The binder covered a patch on an EF-hand domain-containing protein from Rhodobacterales, formed by the exposed face of a helix and the loops around it. Nonpolar side chains lay there among acidic and small polar ones. All structures and binding outcomes described here were computed, and none was measured experimentally.

Target sequence: MSYTEADIRIEALKELDASPTGTLTTAELITLLEARLSPTGQDAEILDDRSDTYFSQKVRNLVSHKDQSTSLQTRGLAIYNGDNESWTITDKGRAEVAALT

Starting binder sequence: PPLPPLQFPPGMSPSFKWIIERLYERGLVSLELVEKIMKRAAKNGGKPNPKQEKEDAELLSKAARKARKERKNQ

Predicted starting complex, target first:
């Protein structure tokens, strides 16, 4: 199944909320999301460097696009920590996940 | 059949253990791989080694991708 960046923002927020500390690295998010969402088709295709798929690149784009108006960070749902390449969910982010149920 | 329970040694971060459990419960990583990672972590004197956990997370990710690919082909 193919996922949009908007889909991935929502699903990443769910993983952060479920995690023991509310913090996950980008690499940990990729592993968890791939395991749970089982991307197929174009999303499963390996990129030229063979370390990423199109899906995992979309997860990395959460960081590249963190200053856009739709991002987790600009919306105050999670904060990106560049020192350890991680996202930490905020209280607003937890409320957003709760509203989805 | 039920999966054997995991007994994590000291010296693993909470998020790393949680990720292993999630992959193991889904059958995406083998007990053999998890045991290898746990043996490596047990040598860390009771504290997490972030570089080692990053490298081992990559092994887990590759194993999980392979397992999903094999299920897709069935």
């Amino acid at each position: 199944m193919s996922y949009t960046e908007a889909d991935i923002r929502i699903e990443a927020l769910k993983e952060l909320d479920a995690s023991p500390t509310g913090t996950l690295t980008t690499a940990e998010l990729i592993t968890l999301l791939e395991a749970r969402l089982s991307p197929t088709g174009q999303d499963a295709e390996i990129l030229d460097d063979r370390s990423d798929t199109y899906f995992s690149q979309k997860v990395r784009n959460l960081v590249s696009h963190k200053d856009q108006s739709t991002s987790l960070q600009t919306r105050g749902l999670a904060i990106y920590n560049g020192d350890n390449e991680s996202w930490t969910i905020t209280d607003k982010g937890r409320a957003e996940v709760a509203a989805l149920t | 059949p039920p999966l054997p329970p995991l007994q994590f040694p000291p010296g693993m971060s909470p998020s790393f253990k949680w990720i292993i459990e999630r992959l193991y419960e889904r059958g995406l990583v083998s007990l053999e791989l998890v045991e290898k990672i746990m043996k490596r972590a047990a040598k860390n004197g009771g504290k997490p080694n972030p570089k080692q956990e990053k490298e081992d997370a990559e092994l887990l990710s590759k194993a999980a991708r392979k397992a999903r690919k094999e299920r897709k082909n069935q």

Initially, the binder's first helix laid Trp18 across target Ala18, Ser19, Pro20, Leu24 and Leu32, and Ile19 against target Glu28 and Leu32. Its third helix offered Arg65 and Arg68 as salt-bridge partners for target Glu34. Each trial made several replacements in the best binder available at that point, called the parent sequence.

In trial 1, the variant carrying p.Ser15Asp, p.Ile19Val, p.Arg65Phe and p.Arg68Asp had a predicted affinity below that of the parent sequence. Asp15 gained hydrogen bonds to target Ser19 and Thr21, and Val19 kept the isoleucine's partners. However, neither Phe65 nor Asp68 could pair with the negative charge of target Glu34, a loss that may have outweighed the gains.

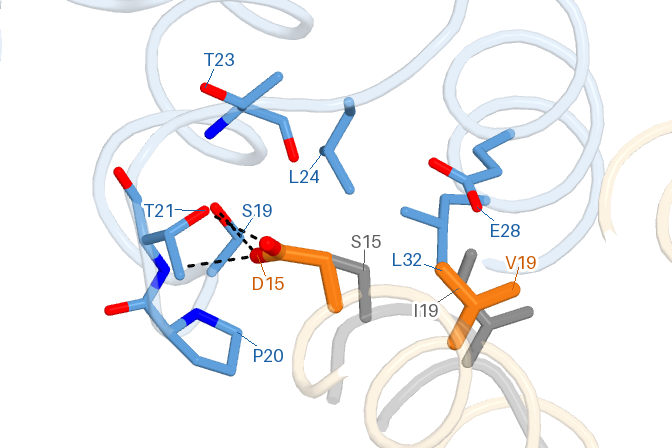
Replacements p.Ser15Asp and p.Ile19Val near target Ser19, Thr21, Glu28 and Leu32, with old side chains gray, new ones orange and target residues blue. Here and below, any dashes link polar atoms that lie close in one sampled model; only those that persist from model to model count as bonds in the text.

When the binder took on p.Ser15Ala, p.Arg22Lys, p.Lys54Arg and p.Arg65Asn in trial 2, its predicted engagement was severely impaired. No reliable bound arrangement emerged. Arg22 had rested against target Leu32, and Arg65 had paired with target Glu34. Neutral asparagine could not supply that salt bridge, although its share of the blame was unknown.

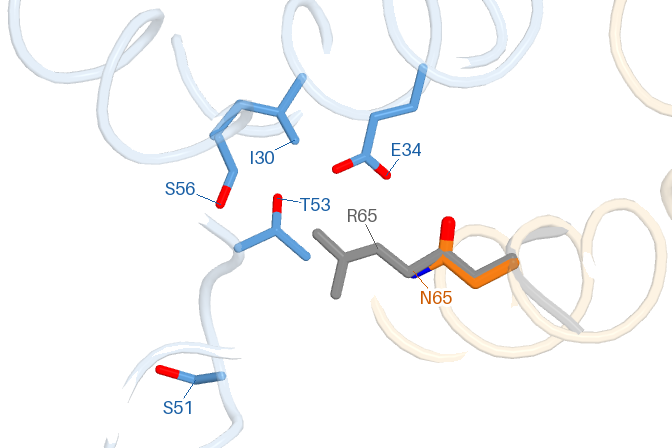
Replacement p.Arg65Asn, laid onto the earlier design's pose, near target Glu34, Ser51 and Thr53.

Introducing p.Ser15Phe, p.Ile19Ala, p.Leu28Met and p.Arg65Lys in trial 3 gave much looser predicted binding, again without a dependable placement. Alanine would offer target Glu28 and Leu32 less surface than Ile19 had, while phenylalanine might crowd the space around binder Ser15. Neither explanation could be confirmed.

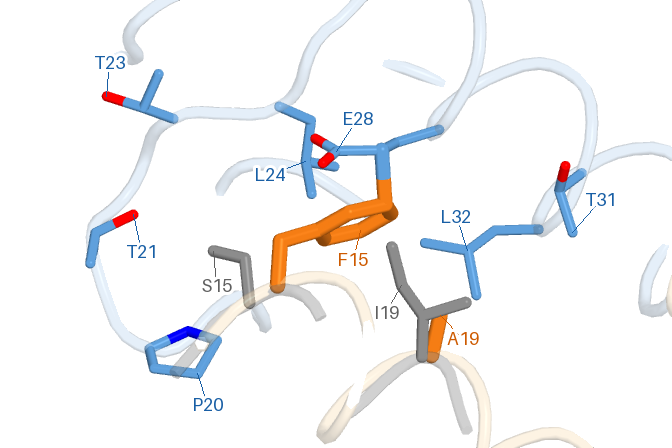
Replacements p.Ser15Phe and p.Ile19Ala near target Pro20, Glu28 and Leu32.

In trial 4, the predicted affinity of the p.Pro14Glu, p.Trp18Tyr, p.Met38Phe and p.Ala64Ile variant rose far above that of the parent sequence. Tyr18 retained target Ser19, Pro20 and Leu32 from the tryptophan's wider footprint. Glu14 gave up the proline's contact with target Pro20, Ile64 only brushed target Thr31 and Ala35, and Phe38 had no persistent target partner.

Elsewhere, binder Ser15 and the backbone of Phe16 formed hydrogen bonds to target Glu28, and Ile19 reached target Thr31, although Arg68 lost its salt bridge. The first helix may have seated better, but no single replacement could be credited. This variant became the parent sequence.

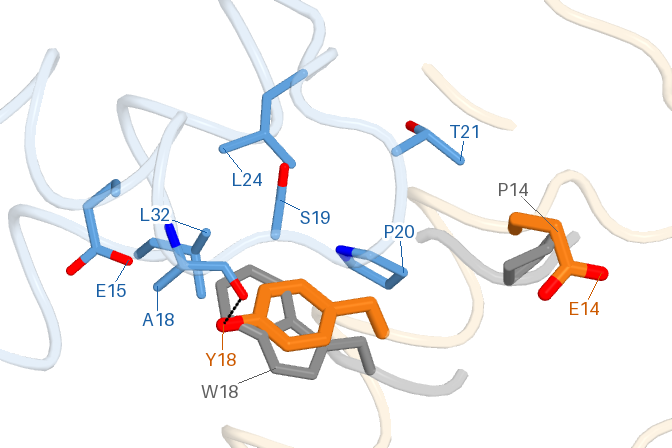
Replacements p.Trp18Tyr and p.Pro14Glu near target Ser19, Pro20, Thr21 and Leu32.

With p.Leu23Lys and p.Lys62Arg in trial 5, the binder's predicted engagement was greatly weakened, and its position became uncertain. Lys62 had only skimmed target Ser51. In the starting design, Leu23 had lain against target Thr31, so a charge placed in that largely nonpolar contact seemed the likelier cause.

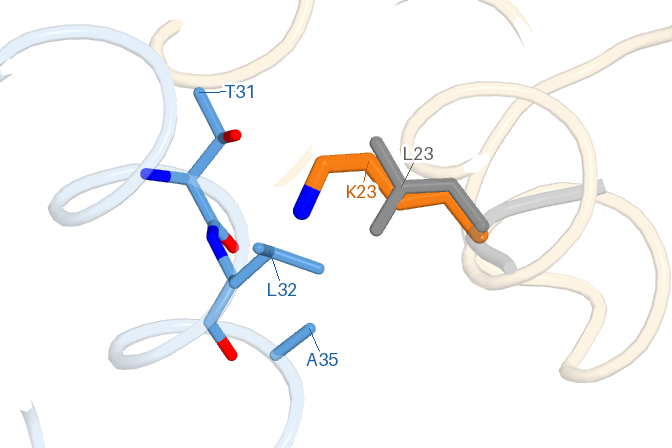
Replacement p.Leu23Lys near target Thr31, Leu32 and Ala35.

Introducing p.Phe16Tyr, p.Lys54His, p.Ala57Met and p.Ser61Glu in trial 6 loosened predicted binding sharply. Tyr16 lost the backbone hydrogen bond to target Glu28, and His54 lost the lysine's salt bridge to target Glu85. Met57 lay against target Glu28 and Thr31. Glu61 still bonded to target Thr31 but brought negative charge near target Glu34, suggesting a poorer electrostatic match overall.

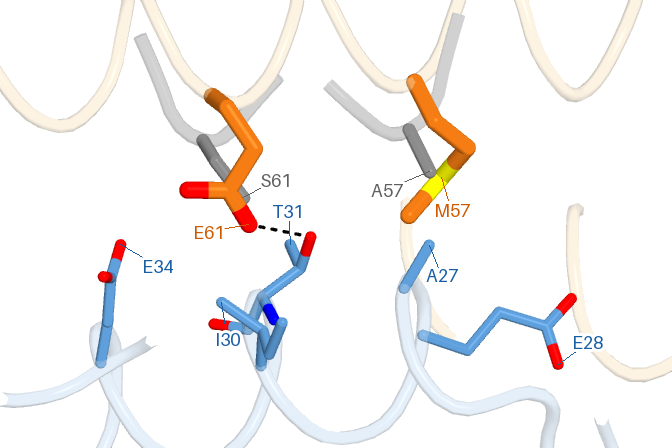
Replacements p.Ser61Glu and p.Ala57Met near target Glu28, Thr31 and Glu34.

In trial 7, the predicted affinity of the p.Ile19Tyr and p.Leu60Asp variant sank far below that of the parent sequence, with no credible complex to inspect. Tyrosine may have been too bulky for the place Ile19 occupied among target Glu28, Thr31 and Leu32. Leu60 had only grazed the target, but aspartate there could have disturbed the binder's own packing.

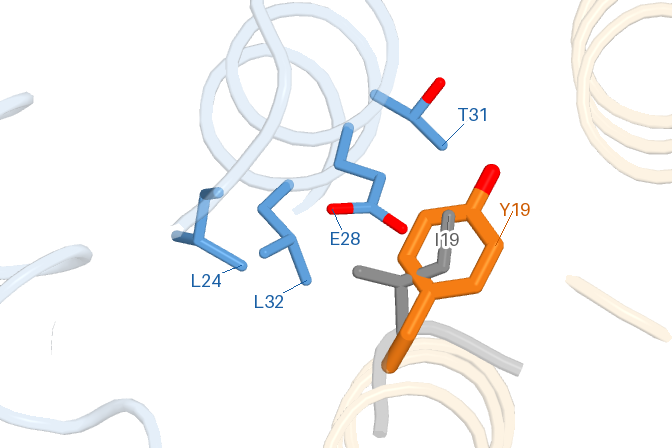
Replacement p.Ile19Tyr near target Glu28, Thr31 and Leu32.

Once the binder took on p.Phe16Tyr, p.Ile19Val, p.Leu28Ile and p.Lys54Arg in trial 8, its predicted engagement was greatly impaired. Tyr16, Val19 and Arg54 all preserved their predecessors' contacts. Ile28 drew back from target Ala35, and binder Arg65 lost a hydrogen bond to the backbone of target Ser51. These modest changes did not readily explain so large a decline.

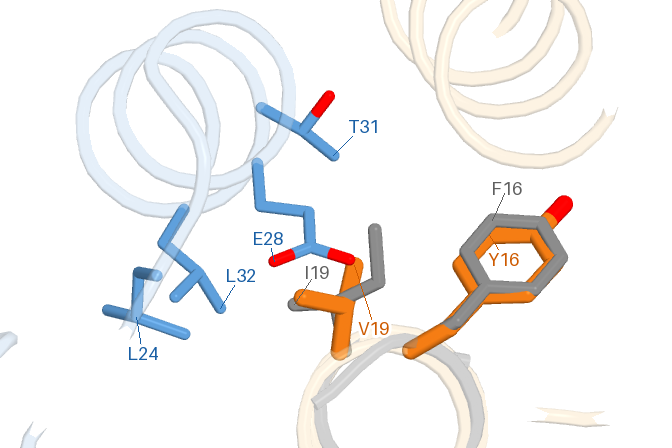
Replacements p.Ile19Val and p.Phe16Tyr near target Glu28, Thr31 and Leu32.

Introducing p.Tyr18Phe, p.Ile64Ala, p.Arg65Lys and p.Arg68Lys in trial 9 produced far weaker predicted binding and no trustworthy bound structure. Arg65 had engaged target Glu34, Ser51 and Thr53, while Arg68 had bonded to the backbone of target Glu34. Lysine retains the charge but lacks arginine's reach and broad hydrogen-bonding group. That difference, the missing tyrosine hydroxyl or the smaller residue 64 could each have mattered.

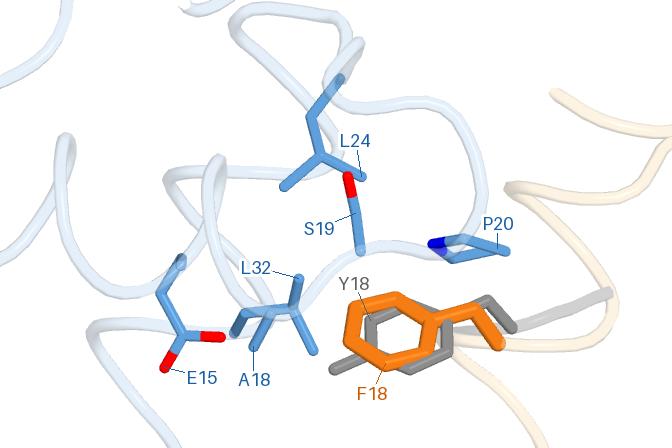
Replacement p.Tyr18Phe near target Ser19, Pro20 and Leu32.

In trial 10, the p.Tyr18Arg, p.Ile19Leu, p.Glu32Ala and p.Lys54Glu variant fell well short of the parent sequence in predicted affinity. Of the tyrosine's partners, Arg18 kept only target Pro20. Leu19 retained the isoleucine's contacts, and Ala32 stayed off the interface. Glu54 turned a salt bridge with target Glu85 into a meeting of like charges, a plausible contributor to the loss.

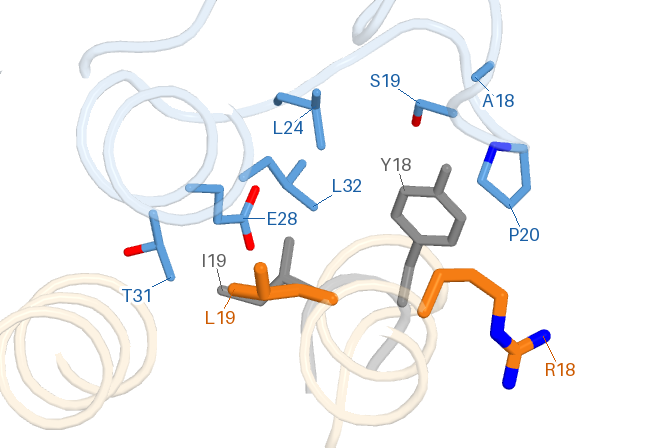
Replacements p.Ile19Leu and p.Tyr18Arg near target Pro20, Glu28 and Leu32.

When the binder took on p.Tyr18Glu and p.Ile64Leu in trial 11, its predicted engagement was impaired. Glu18 hydrogen-bonded to target Ser19 but no longer covered target Leu32. Leu64 settled against target Ala35, while binder Leu28 left it. Binder Arg22 gained a salt bridge to target Glu15, but this apparently failed to offset the other changes, including a charge in place of an aromatic ring.

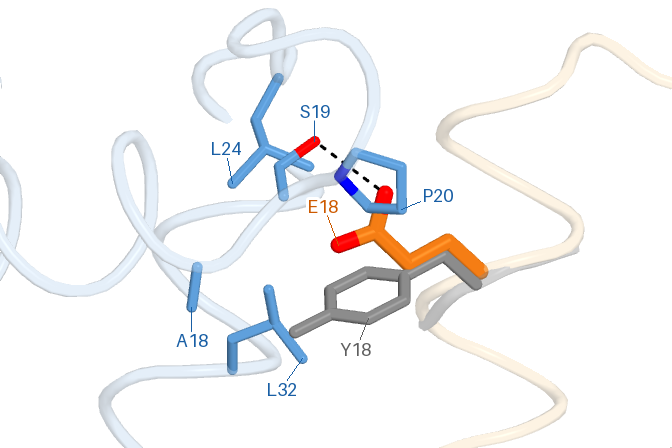
Replacement p.Tyr18Glu near target Ser19, Pro20 and Leu32.

Introducing p.Ala57Val and p.Arg68Met in trial 12 gave looser predicted binding. Met68 lay against target Ala35 and Ser38 but could not reproduce the arginine's hydrogen bond to the backbone of target Glu34. Val57 reached target Glu28 and lost the alanine's backbone bond to target Thr31. Binder Phe16 also lost its bond to target Glu28, so added nonpolar contact seemed to have come at the expense of polar anchoring.

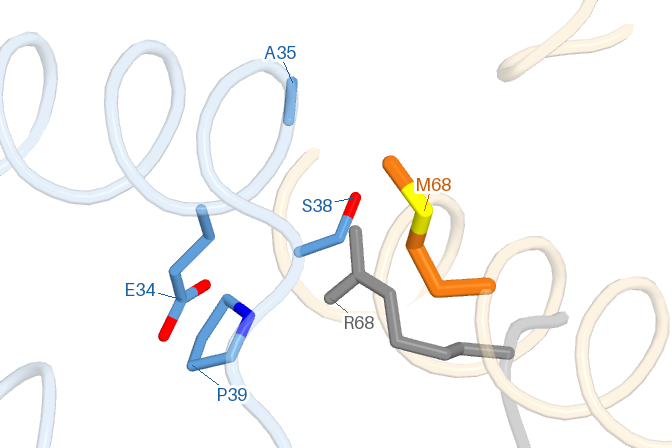
Replacement p.Arg68Met near target Glu34, Ala35 and Ser38.

In trial 13, the predicted affinity of the p.Phe16Lys and p.Tyr18Asn variant dropped far below that of the parent sequence, and its placement was unresolved. Asparagine offered little to replace the ring over target Pro20. Phe16 had bonded to target Glu28 through its backbone, so its side chain may instead have supported the binder's fold.

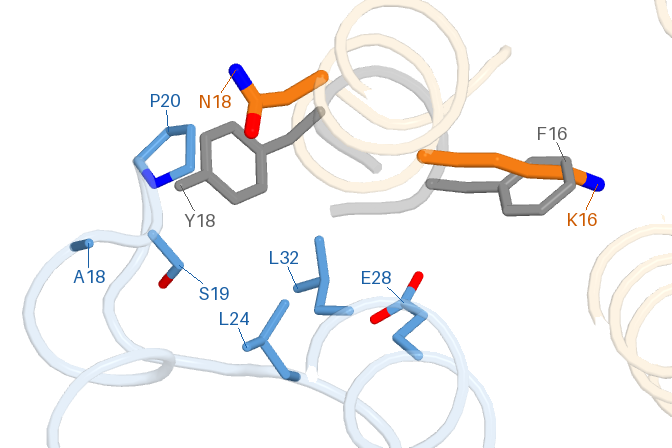
Replacements p.Tyr18Asn and p.Phe16Lys near target Pro20, Glu28 and Leu32.

With p.Ile19Val and p.Ser61Arg in trial 14, the binder's predicted engagement was enhanced. Val19 kept the same partners as isoleucine. Like the serine, Arg61 hydrogen-bonded to target Thr31, but it also lay along target Ile30 and Thr31 and bonded to the backbone of target Ala27.

This longer reach plausibly outweighed the nearby positive charge of target Arg60 and the contacts lost by binder Ala57, although the arginine was never tested alone. Both replacements were carried into the new parent sequence.

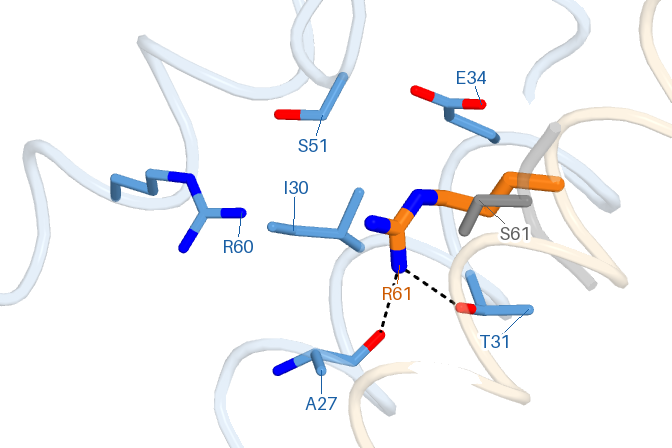
Replacement p.Ser61Arg near target Ala27, Ile30, Thr31 and Arg60.

Introducing p.Tyr18His and p.Asn44Lys in trial 15 left predicted binding about steady. His18 stayed against target Ser19 and Pro20 but gave up target Leu32 and the tyrosine's hydrogen bond to the backbone of target Ala18. Lys44 made no lasting target contact. The smaller ring, perhaps helped by a salt bridge from binder Arg22 to target Glu15, appeared sufficient. The parent sequence was retained.

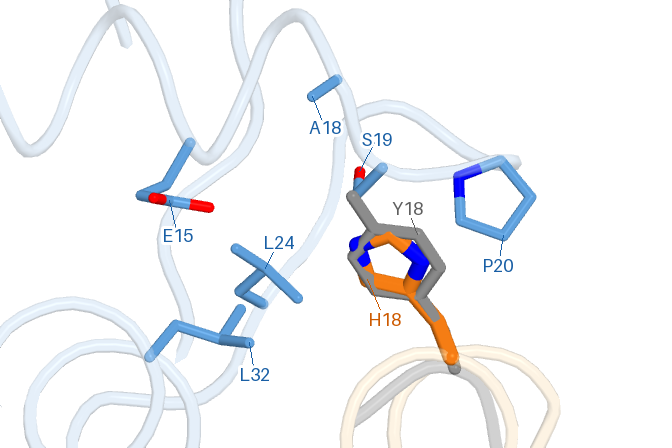
Replacement p.Tyr18His near target Ala18, Ser19, Pro20 and Leu32.

In trial 16, the p.Ser15Gln, p.Phe16Leu, p.Ala57His and p.Arg68Leu variant had a much lower predicted affinity than the parent sequence. Positions 15 and 16 both lost their hydrogen bonds to target Glu28, and Leu68 gave up the arginine's bonds to target Glu34, Ala35 and Ser38. His57 bonded to target Thr31, while binder Arg61 stopped doing so and took over the Glu34 salt bridge from Arg65. Losing anchors on both helices probably accounted for the decline.

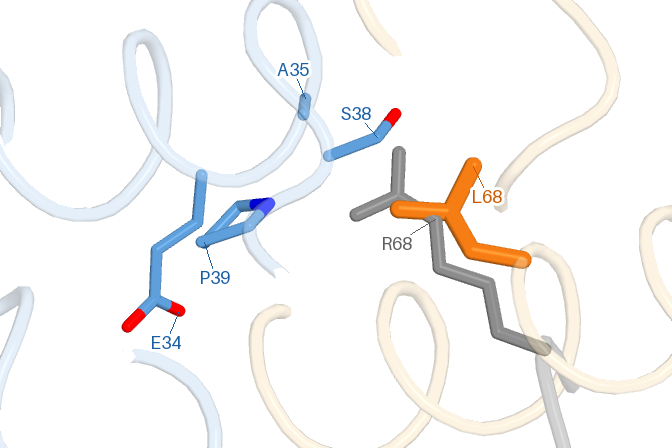
Replacement p.Arg68Leu near target Glu34, Ala35 and Ser38.

When the binder took on p.Glu58Arg and p.Ala67Thr in trial 17, its predicted engagement was essentially preserved. Arg58 rested against target Ser51, which glutamate had only brushed, and Thr67 stayed clear of the target. Binder Arg26 gained a hydrogen bond to the backbone of target Ala35, while Arg61 lost one to target Ala27. The changes apparently balanced, and neither replacement was kept.

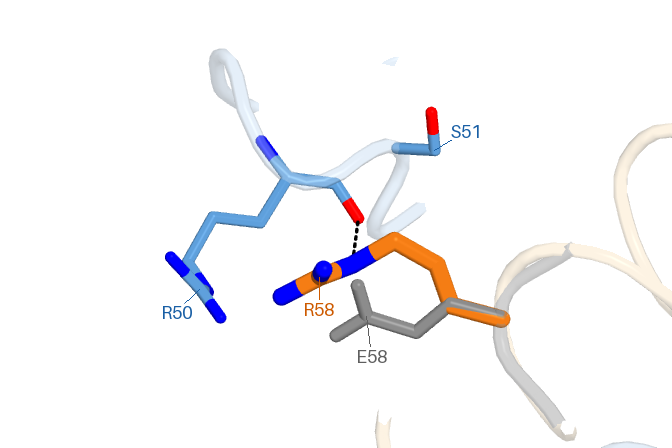
Replacement p.Glu58Arg near target Arg50 and Ser51.

The best design overall came from trial 14 and combined p.Pro14Glu, p.Trp18Tyr, p.Ile19Val, p.Met38Phe, p.Ser61Arg and p.Ala64Ile. Its interface was modelled with confidence, and its predicted binding was far stronger than that of the starting design.

Final binder sequence: PPLPPLQFPPGMSESFKYVIERLYERGLVSLELVEKIFKRAAKNGGKPNPKQEKEDAELLRKAIRKARKERKNQ

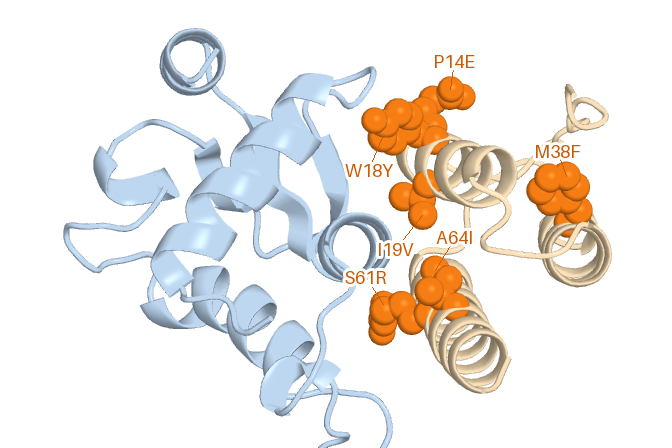
The whole final complex, with the target pale blue, the binder pale orange and side chains that differ from the start as orange spheres.

On the binder's first helix, the predictions favored Ser15 and the backbone of Phe16 bonding to target Glu28, and a ring at position 18 over target Ser19 and Pro20, with tyrosine and histidine comparable. They favored a medium-sized aliphatic residue such as valine at position 19, facing target Thr31 and Leu32, and the retention of leucines at positions 23 and 28.

On the third helix, they favored a small residue at position 57, Lys54 opposite target Glu85, Arg61 along target Ile30 and Thr31, Arg65 paired with target Glu34, and Arg68 bonding to the backbone of that same target helix. Because replacements were always made together, these preferences remained inferences. The predictions argued against acids at binder positions 54, 61 and 68, charged side chains at 18 or 23, very small or bulky residues at 19, and any exchange of the arginines at 65 and 68.